# Shaping a minibinder against a Mucilaginibacter lipid-binding hydrolase

The binder covers a surface of the Mucilaginibacter lipid-binding hydrolase made mostly of loops, where aromatic rings and prolines lie among acidic side chains. The 68-residue binder meets it with two helices.

Target sequence: MKKRNTIFCLLAAALGVVTLNSCQKDEKIGGTAVQNLSGEFWVKLDGGADPTGTFDDSYYTISTYNTASNKADSMWVDDGFTSATGKPFWQIKGKVAVDVNSRTFSGTNIANQDYDSKFTILNGKILPKAATAPGTKTKTDSIYMEIQFDDDPVPGTVHKVGGYARTRFDADDHY

Starting binder: MSEEEREEKRREVELLERMLKIVKKAIQELFKISDENDKEDMKALFILYRIWFEVVAMKRRIERELQQ

In silico complex, binder last:
């Protein structure tokens, strides 16, 4: 039942067809294949488990979004925002493997699009309503991941990243 | 951009590369003597990592300008 709209005939027939074709197939129009994992996030950095621990109270940015091919098994991870200038920490953009059902993402030796380097993302996850935004106290999605860099001054260092999805209230933004 | 401006940017990239070598060594040396259970040691390492990635970002921005 896909077609639809051949013509905007000024008529009633188009109305009947449009309003009644609740075709569920192709029916997922309006979102991307990774829509439930897509977003803009404020994160804090923990510097990794070995051998660095860091305690920076500053927030930085991460965004996740569909690839051009819109496949359900991959997405971009980018430390900027798409709707505004972000606060990137590492200058990363790369494709990760996604499991939309478990809400996880990862990748090994991902080609960085921002500069000539490779990075690895481990244990990425985005959980629905699992974080509380610090300003408004609104429940929002959480994000967690671990990242390693091929150009890290201390090889093998794991940097932990965790935070919350933007609520779009100014009190929860950290520009 | 003029060739003079391009040459200035190349010199800036070289300076940033030298800074990266210095910061890298500082991170490596601090790491050798730091205690992973000591919060002040870990804060110091994080400050150096922040400088490292900021210098990487500056260098990369200038390199892109030289490409265009």
């Amino acid at each position: 039942m896909k077609k639809r709209n051949t013509i905007f005939c000024l008529l009633a027939a188009a109305l009947g067809v449009v309003t009644l074709n609740s075709c569920q197939k192709d029916e997922k129009i309006g979102g991307t294949a990774v829509q439930n994992l897509s977003g803009e996030f404020w994160v804090k950095l923990d510097g990794g488990a070995d051998p660095t621990g860091t305690f920076d109270d500053s927030y930085y940015t991460i965004s996740t979004y569909n690839t051009a091919s819109n496949k359900a098994d991959s997405m971009w991870v980018d430390d900027g925002f798409t709707s505004a200038t972000g606060k990137p920490f590492w200058q990363i953009k790369g494709k990760v493997a996604v499991d939309v059902n478990s809400r996880t993402f990862s990748g090994t030796n991902i080609a960085n699009q921002d500069y000539d380097s490779k990075f690895t993302i481990l244990n990425g996850k985005i959980l629905p309503k699992a974080a509380t935004a610090p300003g408004t106290k609104t429940k929002t999605d959480s994000i967690y991941m671990e990242i390693q860099f091929d150009d890290d001054p201390v090889p093998g260092t794991v940097h932990k990243v965790g935070g919350y999805a933007r609520t779009r209230f100014d009190a929860d933004d950290h520009y | 951009m003029s060739e003079e401006e391009r040459e200035e940017k190349r010199r800036e990239v070289e300076l940033l590369e030298r800074m990266l070598k210095i910061v890298k060594k500082a991170i490596q040396e601090l790491f050798k003597i730091s205690d992973e259970n000591d919060k002040e040691d870990m804060k110091a390492l994080f400050i150096l990592y922040r400088i490292w990635f900021e210098v990487v970002a500056m260098k990369r921005r200038i390199e892109r300008e030289l490409q265009q």

All structures and binding effects here are computed predictions, not measurements. Each trial mutates the working design, the best binder so far, and is compared with it.

## M42→T + F53→I

On helix 2, M42 rests against target F55, and F53 against target F89, W90 and F149. Is predicted binding weaker or stronger with M42→T + F53→I?

Much weaker. No reliable bound structure emerges, so lost hydrophobic packing is only a possible explanation.

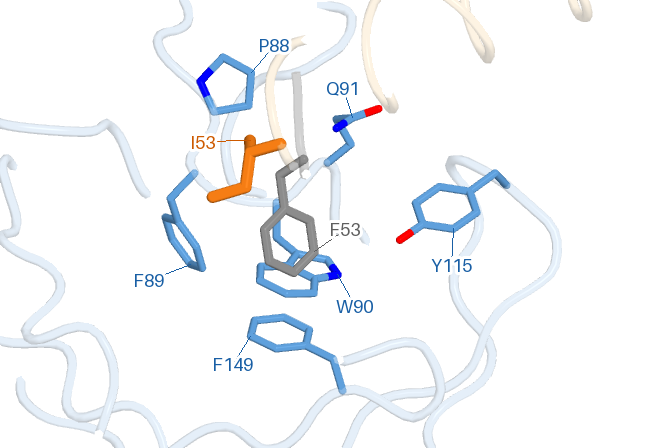
F53→I near target F89, W90 and F149, with the old side chain gray, the new one orange and target residues blue. The close-ups each come from a single predicted structure, whose polar contacts are dashed; only those that persist from model to model count as bonds in the text.

## M42→I + R60→K

M42 touches target F55, while R60, farther along helix 2, meets target Y115 and hydrogen-bonds to the D114 backbone. How does M42→I + R60→K change affinity?

It is predicted to rise, and both mutations are kept. The binder shifts, I42 retains the F55 contact, and K60 forms a salt bridge with target D116. That charge pairing may help, though either mutation could be responsible.

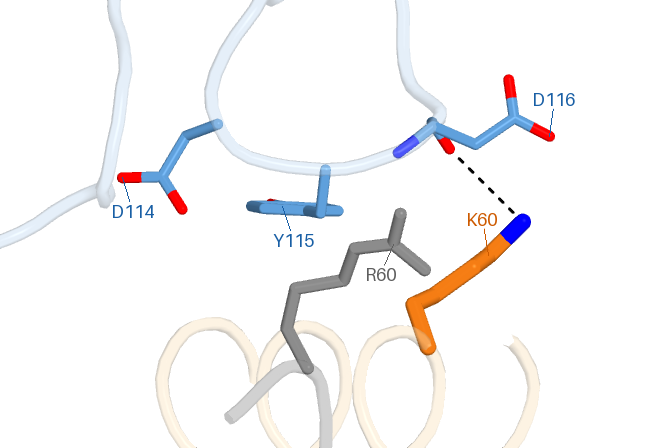
R60→K beside target D114, Y115 and D116.

## F53→T + R64→N

F53 sits against the target's aromatic cluster of F89, W90 and F149, while R64 grazes target Y115 and D116. What would you expect F53→T + R64→N to do to binding?

The prediction is a severe weakening. T53 hydrogen-bonds to the target's F89 backbone but loses F149, and N64 makes no lasting contact. New polar bonds may not repay the lost packing.

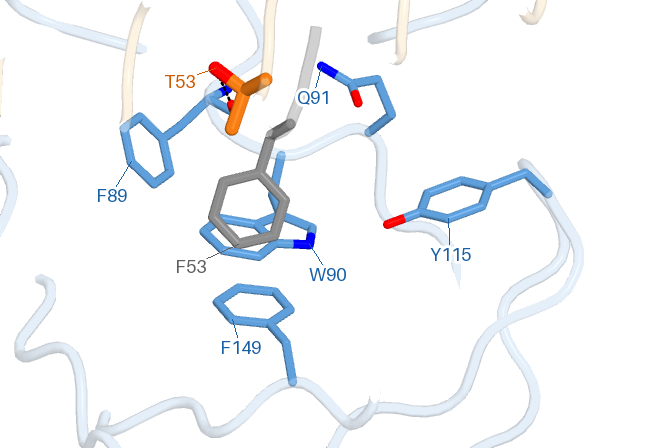
F53→T among target F89, W90, Q91 and F149.

## Y49→E + E54→D

On helix 2, Y49 hydrogen-bonds to target D152 and touches P153 and H159, while E54 brushes target Q91. What is the consequence of Y49→E + E54→D?

Greatly reduced predicted binding. E49 loses the ring's contacts and puts a negative charge near target D152, which probably repels it. D54 only skims target F89.

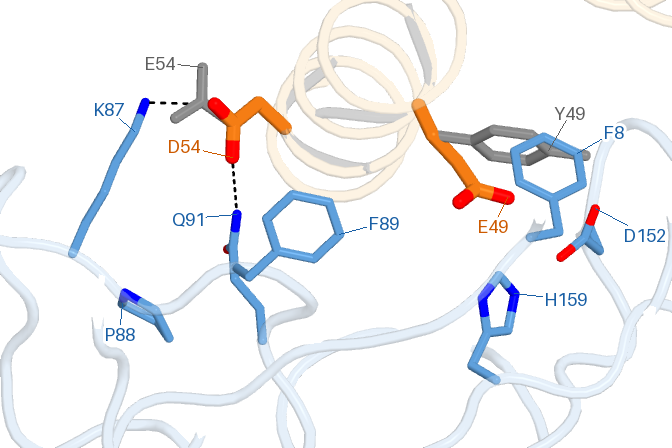
Y49→E + E54→D near target F89, Q91, D152 and H159, with the old binder overlaid on the new pose.

## F53→P + R61→K

F53 contacts the aromatic cluster, and R61 hydrogen-bonds to target Q91. Would binding suffer with F53→P + R61→K?

Yes, it is predicted to suffer badly. Binder P53 touches target F89 and W90 but misses F149, and K61 loses the hydrogen bond. Proline, lacking a backbone NH, may also distort helix 2.

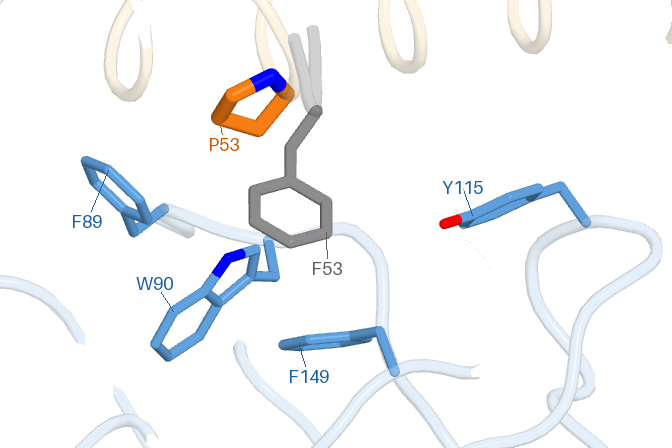
F53→P beside target F89, W90, Y115 and F149.

## I27→A + F46→W

I27 on helix 1 touches target P153, and F46 on helix 2 nestles among target L45, F55, D56, Y60 and F89. Would the binder hold more firmly with I27→A + F46→W?

No, far less firmly, by prediction. No dependable complex is available to explain this. Tryptophan may crowd its site, or alanine may leave a gap.

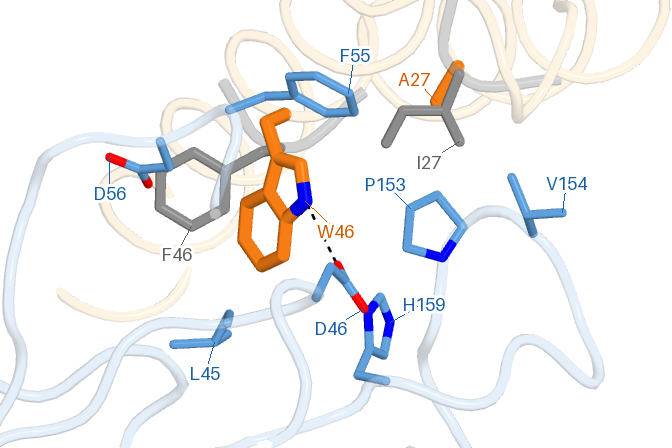
I27→A + F46→W near target L45, F55, D56 and P153.

## F46→L + V56→K

F46 occupies that same site, and V56 on helix 2 leans on target Y115. Does F46→L + V56→K make a weaker or stronger binder?

Stronger, as modeled, and both mutations carry forward. L46 keeps target L45, F55 and F89. K56 still touches target Y115, adding a hydrogen bond to S117 and a salt bridge with D151. Lysine plausibly fits because its carbon chain can lie against the ring while its tip reaches the acid.

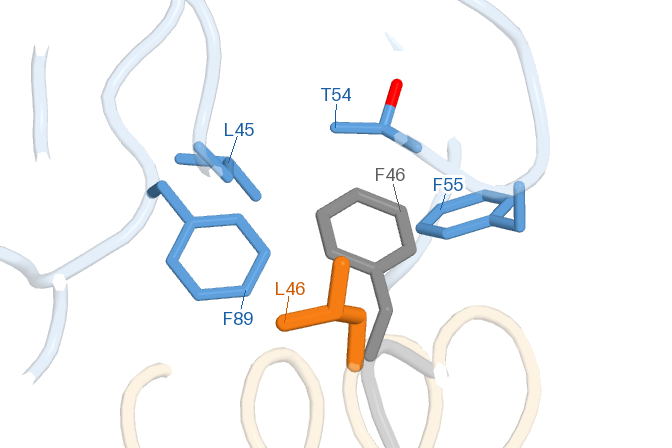
F46→L near target L45, T54, F55 and F89, with the old binder overlaid on the new pose.

## K24→V + F53→G

K24 on helix 1 touches target P153, while F53 meets the aromatic cluster and target Y115. How does K24→V + F53→G affect affinity?

Predicted affinity rises, and both join the working design. V24 keeps the P153 contact. G53 hardly reaches the target, but the binder shifts and its W52 settles against target W90 and F149. Glycine may leave room that isoleucine, threonine and proline did not, although those were tried in earlier designs with other accompanying mutations.

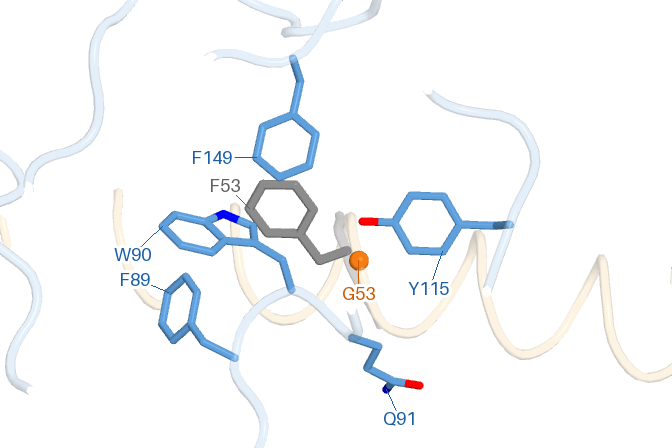
F53→G beside target F89, W90, Y115 and F149.

## F31→Y + K60→S

F31 on helix 1 touches target V154, while K60 meets target Y115 and pairs with D116. What, if anything, should F31→Y + K60→S do to binding?

Little is predicted to change, so the working design stays. Y31 keeps the V154 contact. S60 hydrogen-bonds to the target's D114 backbone, perhaps offsetting the lost salt bridge.

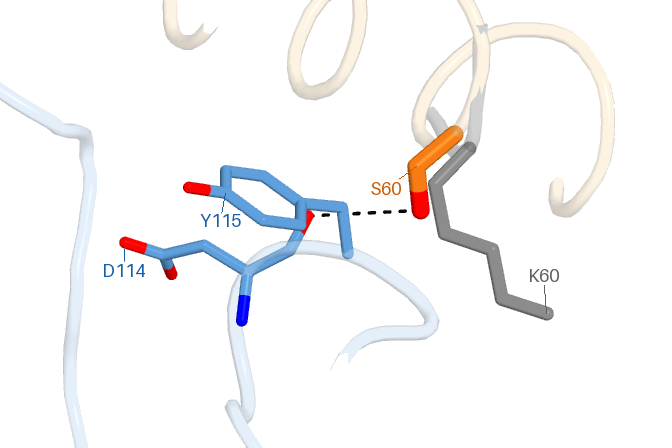
K60→S near target D114 and Y115, with the old binder overlaid on the new pose.

## F31→Y + L45→N

F31 rests on target V154, and the binder's L45 on helix 2 has no stable target contact. What does F31→Y + L45→N mean for binding?

Essentially unaltered predicted binding, and neither mutation is kept. Y31 offers a similar ring to target V154 and N45 remains unengaged, which probably explains the tie.

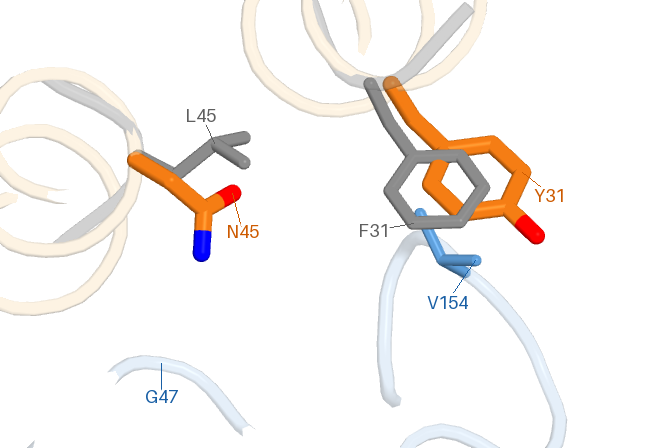
F31→Y + L45→N near target G47 and V154, with the old binder overlaid on the new pose.

## V24→K + K60→S

V24 touches target P153, and K60 pairs with target D116. Would V24→K + K60→S hurt binding?

No, it is expected to hold steady, and the working design stands. K24 also touches target P153, and S60 again bonds to the target's D114 backbone. This tolerance at position 24 hints that G53 drove the earlier gain.

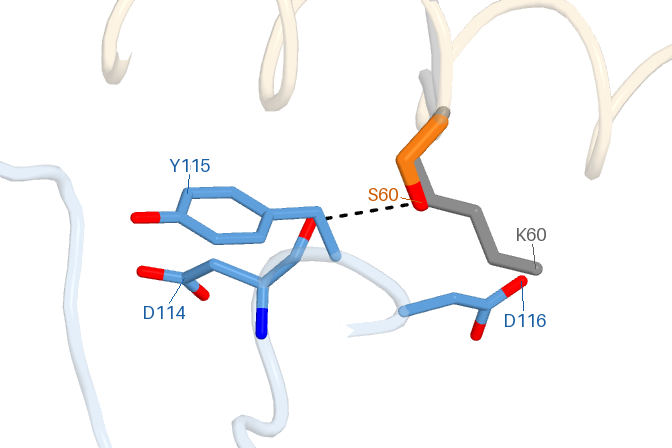
K60→S beside target D114, Y115 and D116.

## W52→H + R61→Y

W52 on helix 2 spans target W90, F149, D151, D152 and P153, while R61 hydrogen-bonds to target Q91. Would W52→H + R61→Y give a firmer hold?

No, the modeled hold is much looser. H52 retains only target P153, and Y61 finds no steady partner. The smaller histidine ring probably cannot bridge this patch.

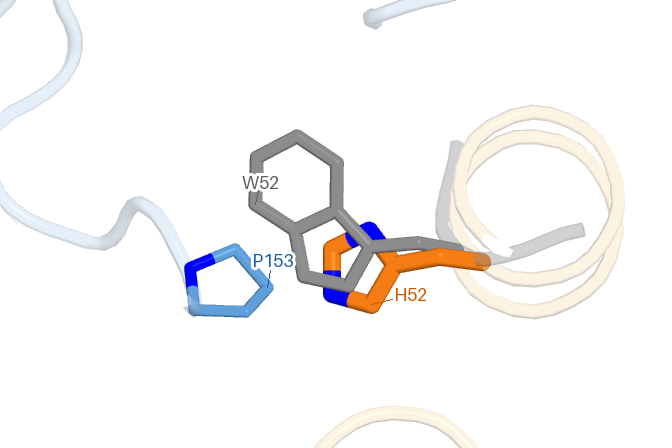
W52→H near target P153, with the old binder overlaid on the new pose.

## N37→T + K56→Y

N37, in the binder's connecting loop, grazes target A49 and F55, while K56 engages target Y115, S117 and D151. Is binding weaker or stronger with N37→T + K56→Y?

Far weaker in the prediction. The bound arrangement is uncertain, but tyrosine cannot form lysine's salt bridge, which may contribute.

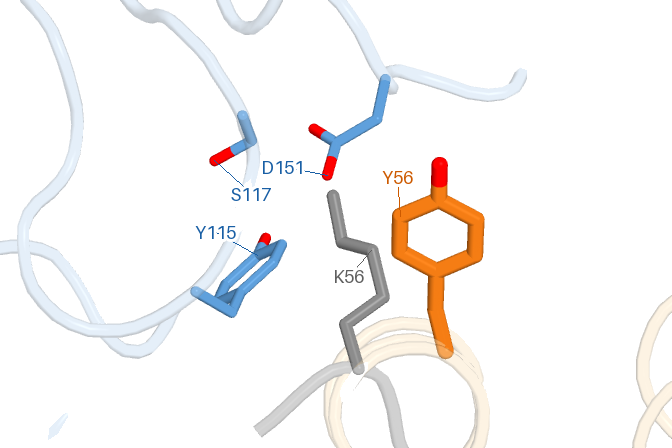
K56→Y beside target Y115, S117 and D151.

## N37→G + L45→N

N37 only brushes target A49 and F55, and binder L45 lacks a steady partner. What happens to affinity with N37→G + L45→N?

Computed affinity increases, and both are kept. The G37 backbone hydrogen-bonds to target D50, N45 bonds to the target's G47 backbone, and binder E36 reaches target P51. Since N45 made no such bond earlier, a more flexible loop may be what lets this region engage.

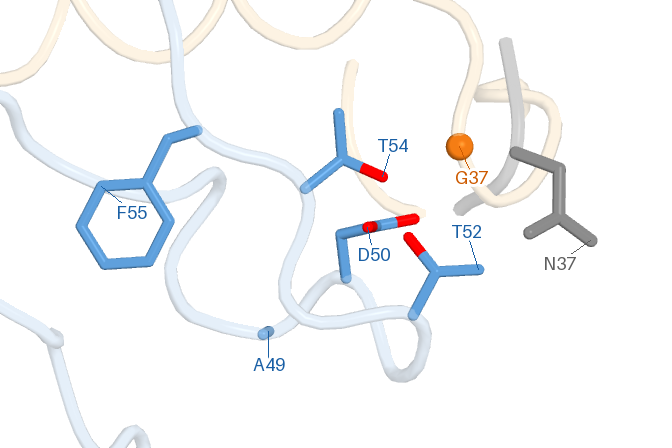
N37→G near target A49, D50, T54 and F55.

## E36→P + W52→F

Loop residue E36 touches target P51, and W52 stretches from target W90 and F149 to P153. What would you expect from E36→P + W52→F?

Much weaker predicted binding. F52 keeps only target P153. P36 touches target D50, but G37 loses its bond there. The smaller ring, a stiffer loop or both could be responsible.

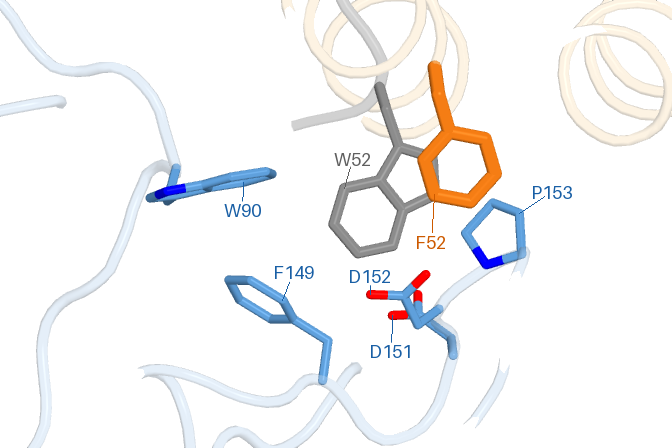
W52→F among target W90, F149, D151, D152 and P153.

## K56→N + E63→K

K56 engages target Y115, S117 and D151, while E63 on helix 2 lies near the like-charged target D116. Would binding suffer with K56→N + E63→K?

Yes, it is predicted to weaken. N56 hydrogen-bonds to target D151 but loses Y115 and S117, and K63 gains no stable contact. Losing lysine's interactions at position 56 probably outweighs any relief from repulsion.

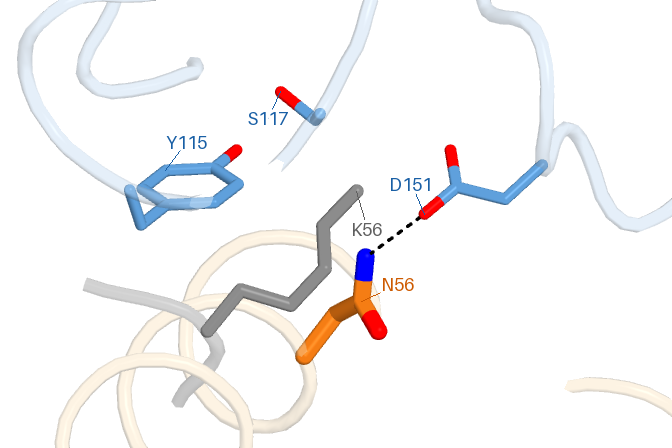
K56→N beside target Y115, S117 and D151.

## What this target wants from a binder

The best design carries K24→V + N37→G + M42→I + L45→N + F46→L + F53→G + V56→K + R60→K. It is predicted to bind far better than the starting binder, with a confidently modeled interface.

Final binder: MSEEEREEKRREVELLERMLKIVVKAIQELFKISDEGDKEDIKANLILYRIWGEVKAMKKRIERELQQ

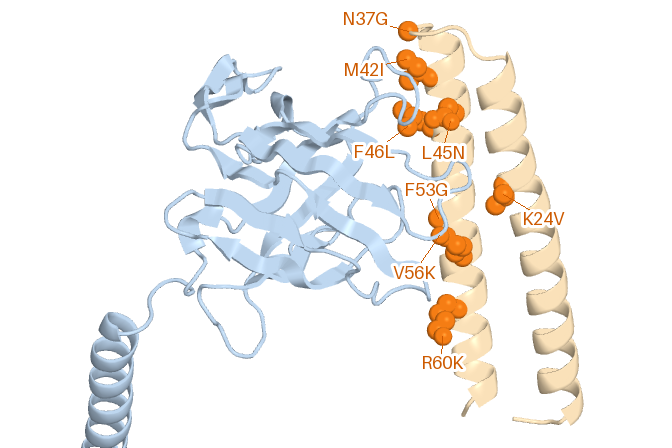
The final complex, with the target pale blue, the binder pale orange and side chains that differ from the start as orange spheres.

The predictions favor large aromatics at the center of helix 2: W52 spanning target W90, F149 and P153, and Y49 bonding to target D152. They also favor lysine at binder position 56, facing target D151, whereas position 60 appears to accept lysine or serine.

Around this center, medium hydrophobic side chains suit binder positions 42 and 46, while I27 and F31 cover target P153 and V154. Glycine at 53 seems to make room for W52, and G37 with N45 adds hydrogen bonds to the target loop bearing G47 and D50.

Because mutations came in pairs, individual blame is uncertain. Still, the predictions argue against smaller rings at binder position 52, an acid at 49, tryptophan at 46, tyrosine or asparagine at 56, and isoleucine, threonine or proline at 53.